User: The target is the bacterial ChsH2 C-terminal OB-fold domain-containing protein.

Target sequence: MTSPSGAIESPMGAYQRRLNEGVLAYQYSPKAQRAVFYPRVLCPFTGSADLQWRESRGEGTVHAVTYLYPKGEPPYNVVLVDLDDGFRMMSRVEGNQNVAADQVRIGMRVRVRIRRQDGADAVPFFEPIDAQP

Starting minibinder: GKVLVYRAVMEHEGDEVSIDLYVDDEYAVIIVKAKKSGQIILMFLPRKDLPEEANYLESGPLLEAIMEVLGEENRSEHEKFLEYLRNFQ

Computed backbone of the complex, before any changes:
Amino acid sequence: MTSPSGAIESPMGAYQRRLNEGVLAYQYSPKAQRAVFYPRVLCPFTGSADLQWRESRGEGTVHAVTYLYPKGEPPYNVVLVDLDDGFRMMSRVEGNQNVAADQVRIGMRVRVRIRRQDGADAVPFFEPIDAQP
Amino acid sequence: GKVLVYRAVMEHEGDEVSIDLYVDDEYAVIIVKAKKSGQIILMFLPRKDLPEEANYLESGPLLEAIMEVLGEENRSEHEKFLEYLRNFQ
Repeated sequence: MTSPSGAIESPMGAYQRRLNEGVLAYQYSPKAQRAVFYPRVLCPFTGSADLQWRESRGEGTVHAVTYLYPKGEPPYNVVLVDLDDGFRMMSRVEGNQNVAADQVRIGMRVRVRIRRQDGADAVPFFEPIDAQP
Repeated sequence: GKVLVYRAVMEHEGDEVSIDLYVDDEYAVIIVKAKKSGQIILMFLPRKDLPEEANYLESGPLLEAIMEVLGEENRSEHEKFLEYLRNFQ
């Protein structure tokens, strides 16, 4: 999608638009044969502008967990997730019926969900994948 | 278990902040406490994400290593605290 001035959509704009449509997307560098994450114009490995948008399957593994306990506010986590697609992103894990948000651990399998609130841009987060169906 | 290999105490904006680093062969745990605000951050990451000489790290290089692992470009709600620690060079 291009802007009214004829300029192409920025990489972050393209990423956010896909999130707003319910899709977690990433870029792939065919020259580097690697996923590229945090949207950008040029491949950080090769300098090539040949970056292709792809849809993530949305499943990954928690690489690192940070818990924050602010005074007078509910605690929360921030995680690094290694997506099976080959990229890493920072996000949050929300608990589900089987795993509480304070039980998130390195190695936990997680699945992306995308939340959109009235008139705001969509935000990705993760939930644990239940080991037992 | 985990062994304490690094401890630092520093001041930021009138608060006292302590950083403890515990490691074993697989994992590292970093505990950050702000005395006045009462904020606690508990960070778990693979041991291999830290330099082998973690027990001799100054707070600045340790924070930089953590920030590289966490992906500085992807700002999050805790990023302000990480920037706060980063400025304690």

Reply: All structures and binding changes here are computed rather than measured, and reflect how a predictive model rates each variant's interface.

User: What do the binder mutations G71V and E73I do together?

Reply: Both are in a loop, where G71 grazes target M90 and E73 rests against target Y38. The mutant ranks lower than the starting design, which remains the parent sequence. The model cannot place it reliably, so contacts offer no explanation.

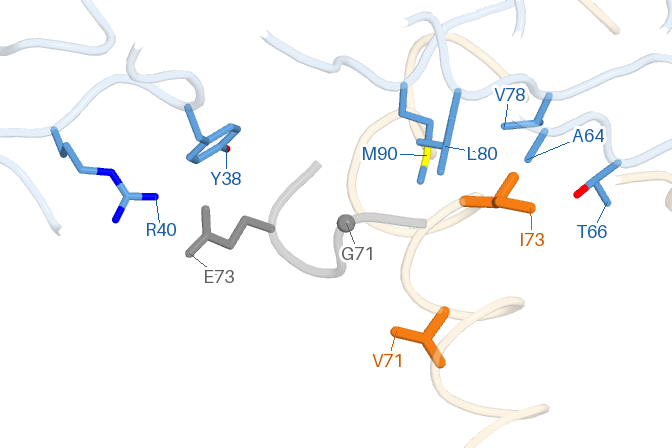
G71V and E73I overlaid on the parent's pose, with old side chains gray, new ones orange and target residues, including Y38 and M90, blue. Each close-up shows one of several predicted models, with close polar atoms joined by dashes; the discussion ignores those that don't recur across predictions.

User: What about I40K with L42M?

Reply: On binder strand 4, I40 and L42 pack against target Y69 and Y67, respectively, and form backbone hydrogen bonds with them. This mutant is predicted to bind far better and becomes the parent sequence. The pose shifts, but both backbone bonds survive. K40 still lies against Y69, M42 gives up the packing on Y67, and binder Q39 now reaches target K71. Lysine may suit this spot because its long carbon chain can cover a ring while its charge stays in water, though neither mutation is tested alone.

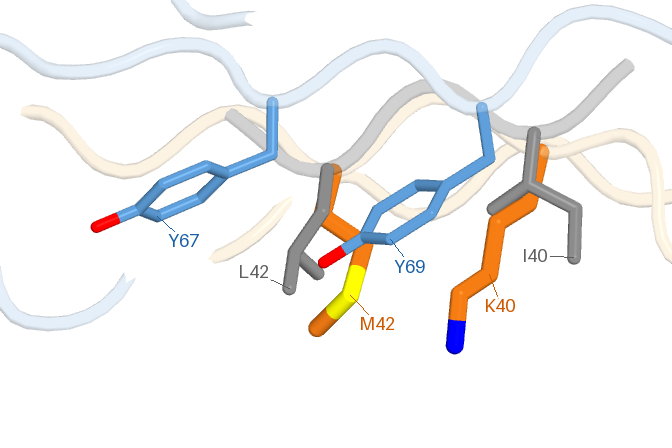
I40K and L42M beside target Y67 and Y69.

User: How does S37D fare?

Reply: S37 is a binder loop residue with no consistent target contact. Predicted affinity is much lower with aspartate. The binder shifts, D37 brushes target K71, and binder Q39 loses its packing there. A nearby opposite charge apparently does not make up for the disturbance.

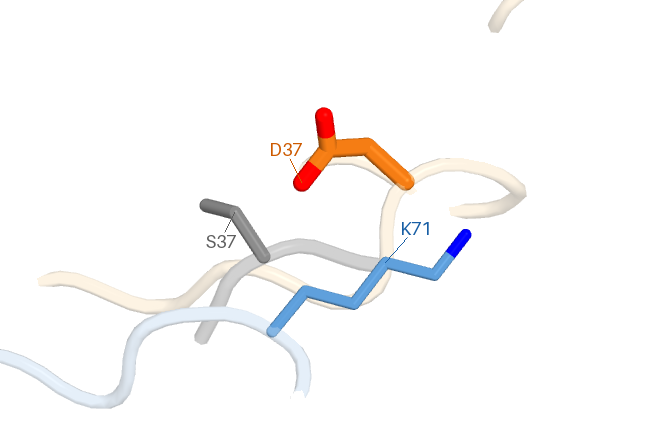
S37D near target K71, with the parent overlaid on the mutant's pose.

User: And L45P?

Reply: L45, on strand 4, lightly touches target A64 and I106. The mutant ranks far worse, and no reliable complex emerges. Proline restricts the backbone and lacks an amide hydrogen, so it may distort the strand that pairs with the target.

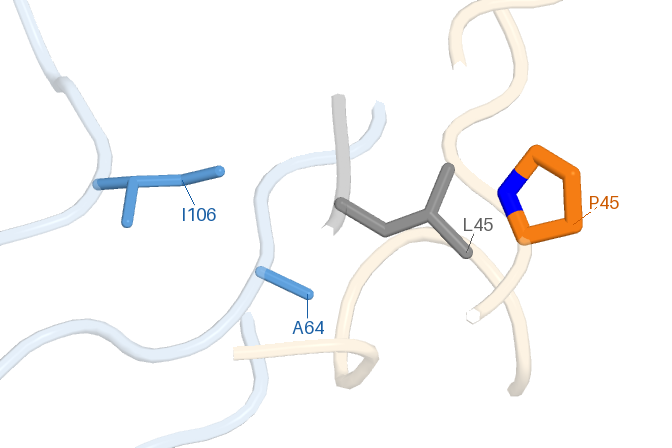
L45P overlaid on the parent's pose, near target A64 and I106.

User: What happens with Q39V?

Reply: Q39, also on strand 4, lies against the target's loop residues P70 and K71. By the model, the mutant is much less likely to bind. V39 only skims target Y69 and K71, which suggests that valine is too short to pack against the loop.

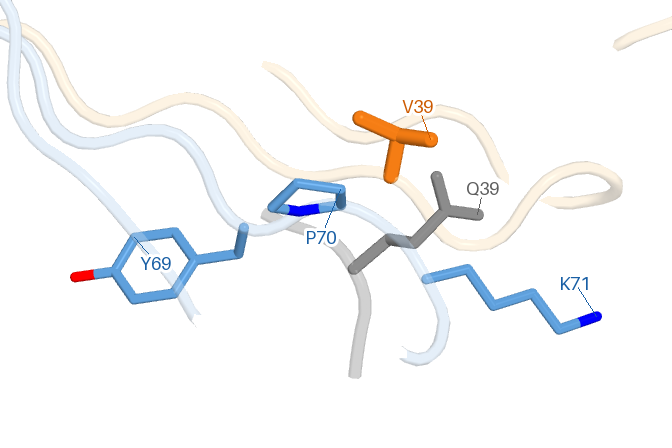
Q39V with target Y69, P70 and K71.

User: What does I41Y do?

Reply: I41 sits mid-strand against target L68. The mutant ranks far lower, and its placement is uncertain. A bulky aromatic ring may fit poorly where the two strands meet.

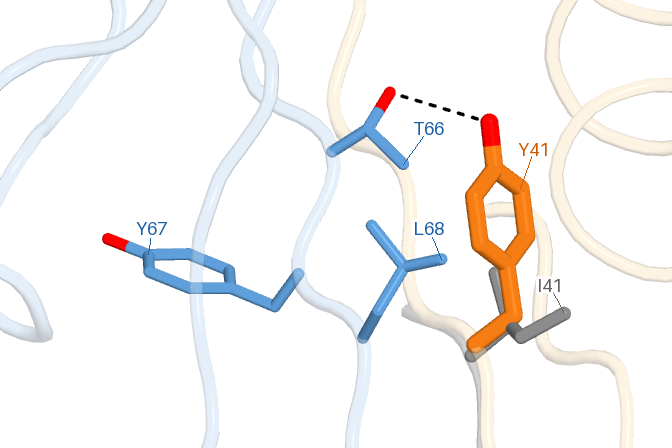
I41Y with target T66, Y67 and L68.

User: Suppose Q39V is paired with K40V?

Reply: Q39 contacts target P70 and K71, while K40 packs and pairs its backbone with target Y69. The pair is predicted to bind far worse. V40 keeps both interactions, but V39 merely grazes Y69. Since Q39V alone is already costly, lost loop packing could explain this without any harm from K40V.

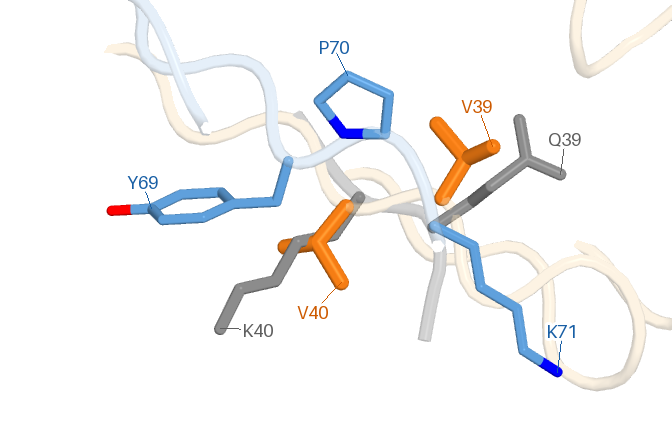
Q39V and K40V beside target Y69, P70 and K71.

User: And I41Y with P46S?

Reply: I41 meets target L68, and P46, further along strand 4, rests on target H63. Predicted affinity is far lower. Y41 packs against target T66 and L68, while S46 leaves H63 and brushes target I106. Binder E53 replaces binder D49 as the hydrogen-bond partner of H63, and binder L62 reaches target M90. The new contacts seem not to compensate for the rearrangement, and the share due to P46S is unclear.

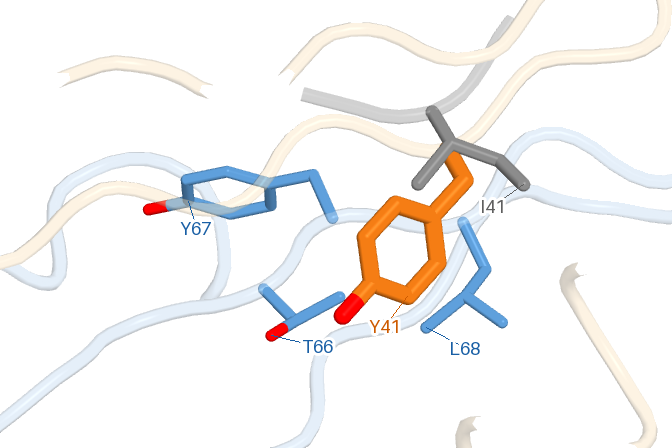
I41Y in the double mutant, with target T66, Y67 and L68.

User: What about F44D?

Reply: F44, on strand 4, forms a backbone hydrogen bond with target V65 and leans on target Y67. The mutant ranks much worse. D44 keeps the backbone bond but loses the Y67 packing, and binder Q39 comes away from target K71. A small, charged side chain probably cannot replace the contact between two rings.

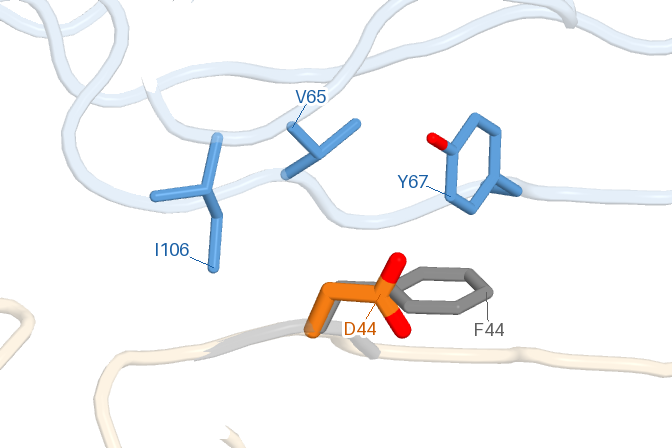
F44D with target V65, Y67 and I106.

User: How do I41W and L45V do together?

Reply: I41 packs against target L68, and L45 just reaches target A64 and I106. The model finds this mutant far less likely to bind and gives it no dependable pose. Tryptophan may crowd position 41, as tyrosine seems to, though L45V could also contribute.

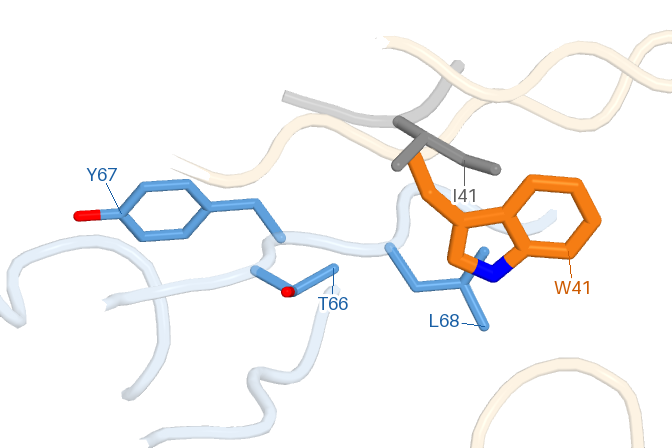
I41W with target T66, Y67 and L68.

User: And L45F with P46G?

Reply: L45 has only glancing contact with target A64 and I106, while P46 sits against target H63. The mutant ranks much lower, with no clear binding arrangement. Extra bulk at 45 or a looser backbone at 46 could be responsible.

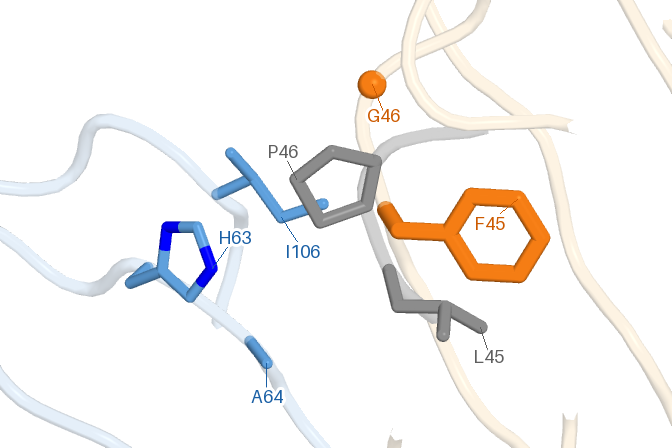
L45F and P46G near target H63, A64 and I106.

User: What does V69I do?

Reply: Binder V69 lies in helix 2 and makes no lasting contact with the target. The mutant is predicted to bind much worse. I69 makes none either, so the contacts leave this result unexplained.

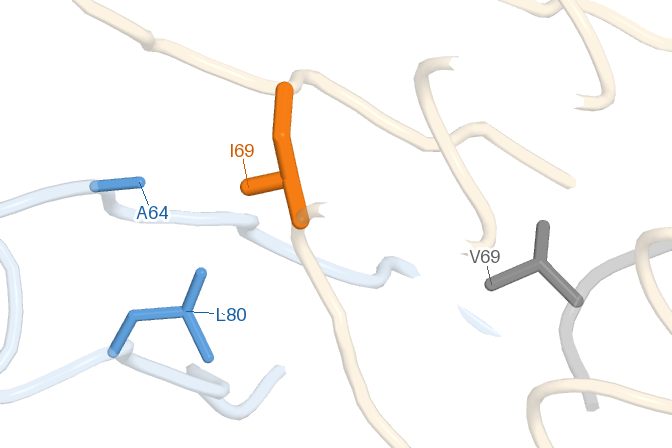
V69I with target A64 and L80, the parent overlaid on the mutant's pose.

User: How about F44Q?

Reply: F44 pairs its backbone with target V65 and sets its ring against target Y67. Predicted affinity is lower. Q44 retains the backbone bond and packs against target I106 instead of Y67. That substitute contact and the lack of charge may explain why glutamine costs less than aspartate.

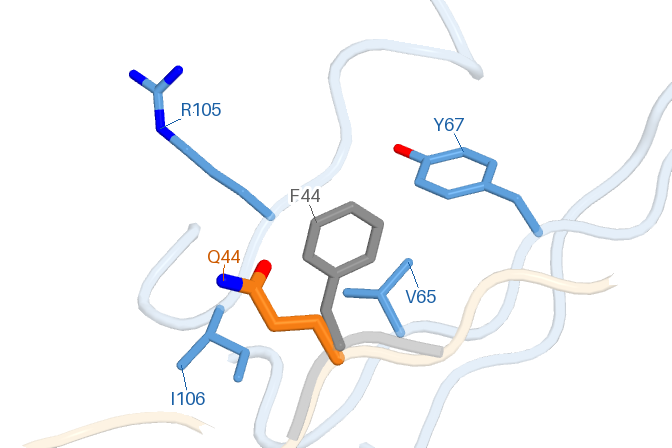
F44Q with target V65, Y67, R105 and I106.

User: What happens with S18R and K40E?

Reply: S18, on binder strand 2, has no regular target contact, whereas K40 pairs with and lies along target Y69. The mutant ranks far worse and cannot be placed with confidence. Glutamate, shorter and negative, may suit the tyrosine ring less well than lysine, but its effect cannot be separated from that of S18R.

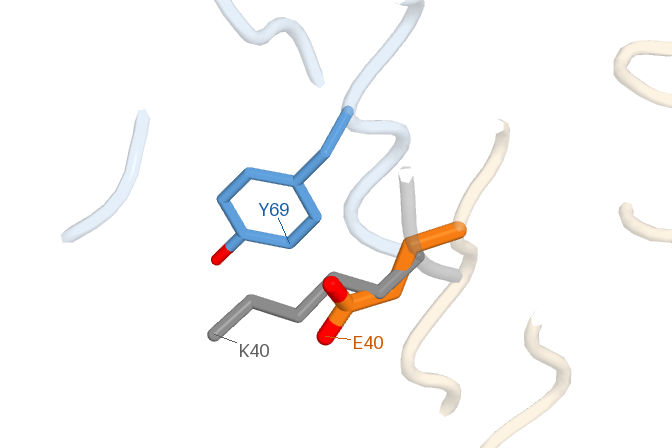
K40E beside target Y69.

User: And E53Y?

Reply: E53 is in binder helix 1 and has no stable target contact in the parent sequence. The mutant is predicted to bind better and becomes the new parent sequence. Y53 hydrogen-bonds to target T66 and packs against target L80, while binder L62 gains contacts with target V78 and M90. Tyrosine plausibly suits this mixed surface by offering both a nonpolar ring and a polar hydroxyl.

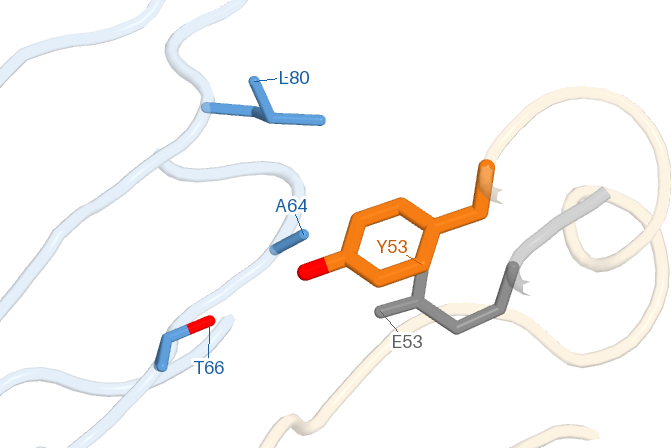
E53Y with target A64, T66 and L80.

User: What about Q39I?

Reply: Q39 still rests against target P70 and K71. The mutant ranks about the same, so the parent sequence keeps glutamine. I39 holds both loop contacts, and binder M42 gains packing against target Y69. Reach may matter more here than polarity, although the shorter valine is tested in a different parent.

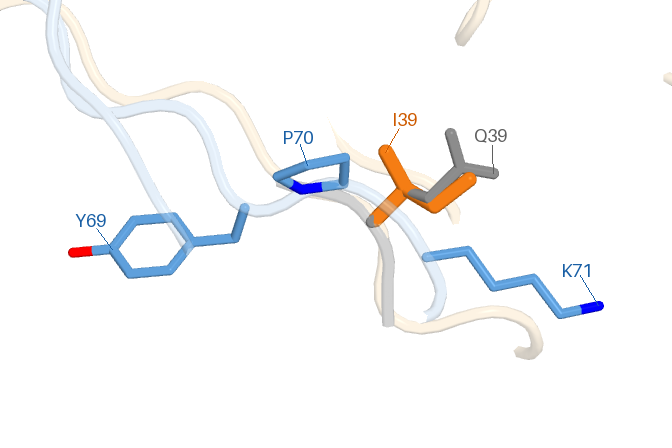
Q39I with target Y69, P70 and K71.

User: Which design ranks highest overall?

Reply: The one carrying I40K, L42M and E53Y. It ranks far higher than the starting design, and its interface is predicted with confidence.

Its sequence: GKVLVYRAVMEHEGDEVSIDLYVDDEYAVIIVKAKKSGQKIMMFLPRKDLPEYANYLESGPLLEAIMEVLGEENRSEHEKFLEYLRNFQ

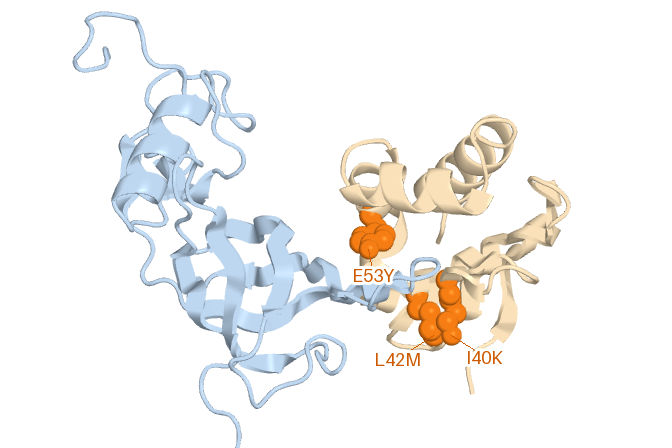
The final complex, with the target pale blue, the binder pale orange and the side chains of I40K, L42M and E53Y as orange spheres.

User: What does this target want from a binder?

Reply: The predictions favor a binder strand that pairs with the target's own, through backbone hydrogen bonds from positions 40, 42 and 44 to target Y69, Y67 and V65. Along it, they favor glutamine or isoleucine at 39 to reach target P70 and K71, lysine at 40 together with methionine at 42, isoleucine at 41 against target L68, and phenylalanine at 44 against target Y67. The best design also keeps binder M43 on target T66, binder P46 and D49 on target H63, and binder Y27 on target I106.

Beside the strand, they favor covering target T66, V78, L80 and M90 with aromatic and nonpolar helix residues: binder Y53, with its added hydrogen bond, along with Y56, P61 and L62.

They weigh against aspartate at binder position 37, valine at 39, large rings at 41, aspartate or glutamine at 44, proline at 45 and isoleucine at 69. Glutamate at 40 and replacements for P46 are also suspect, though seen only alongside other mutations.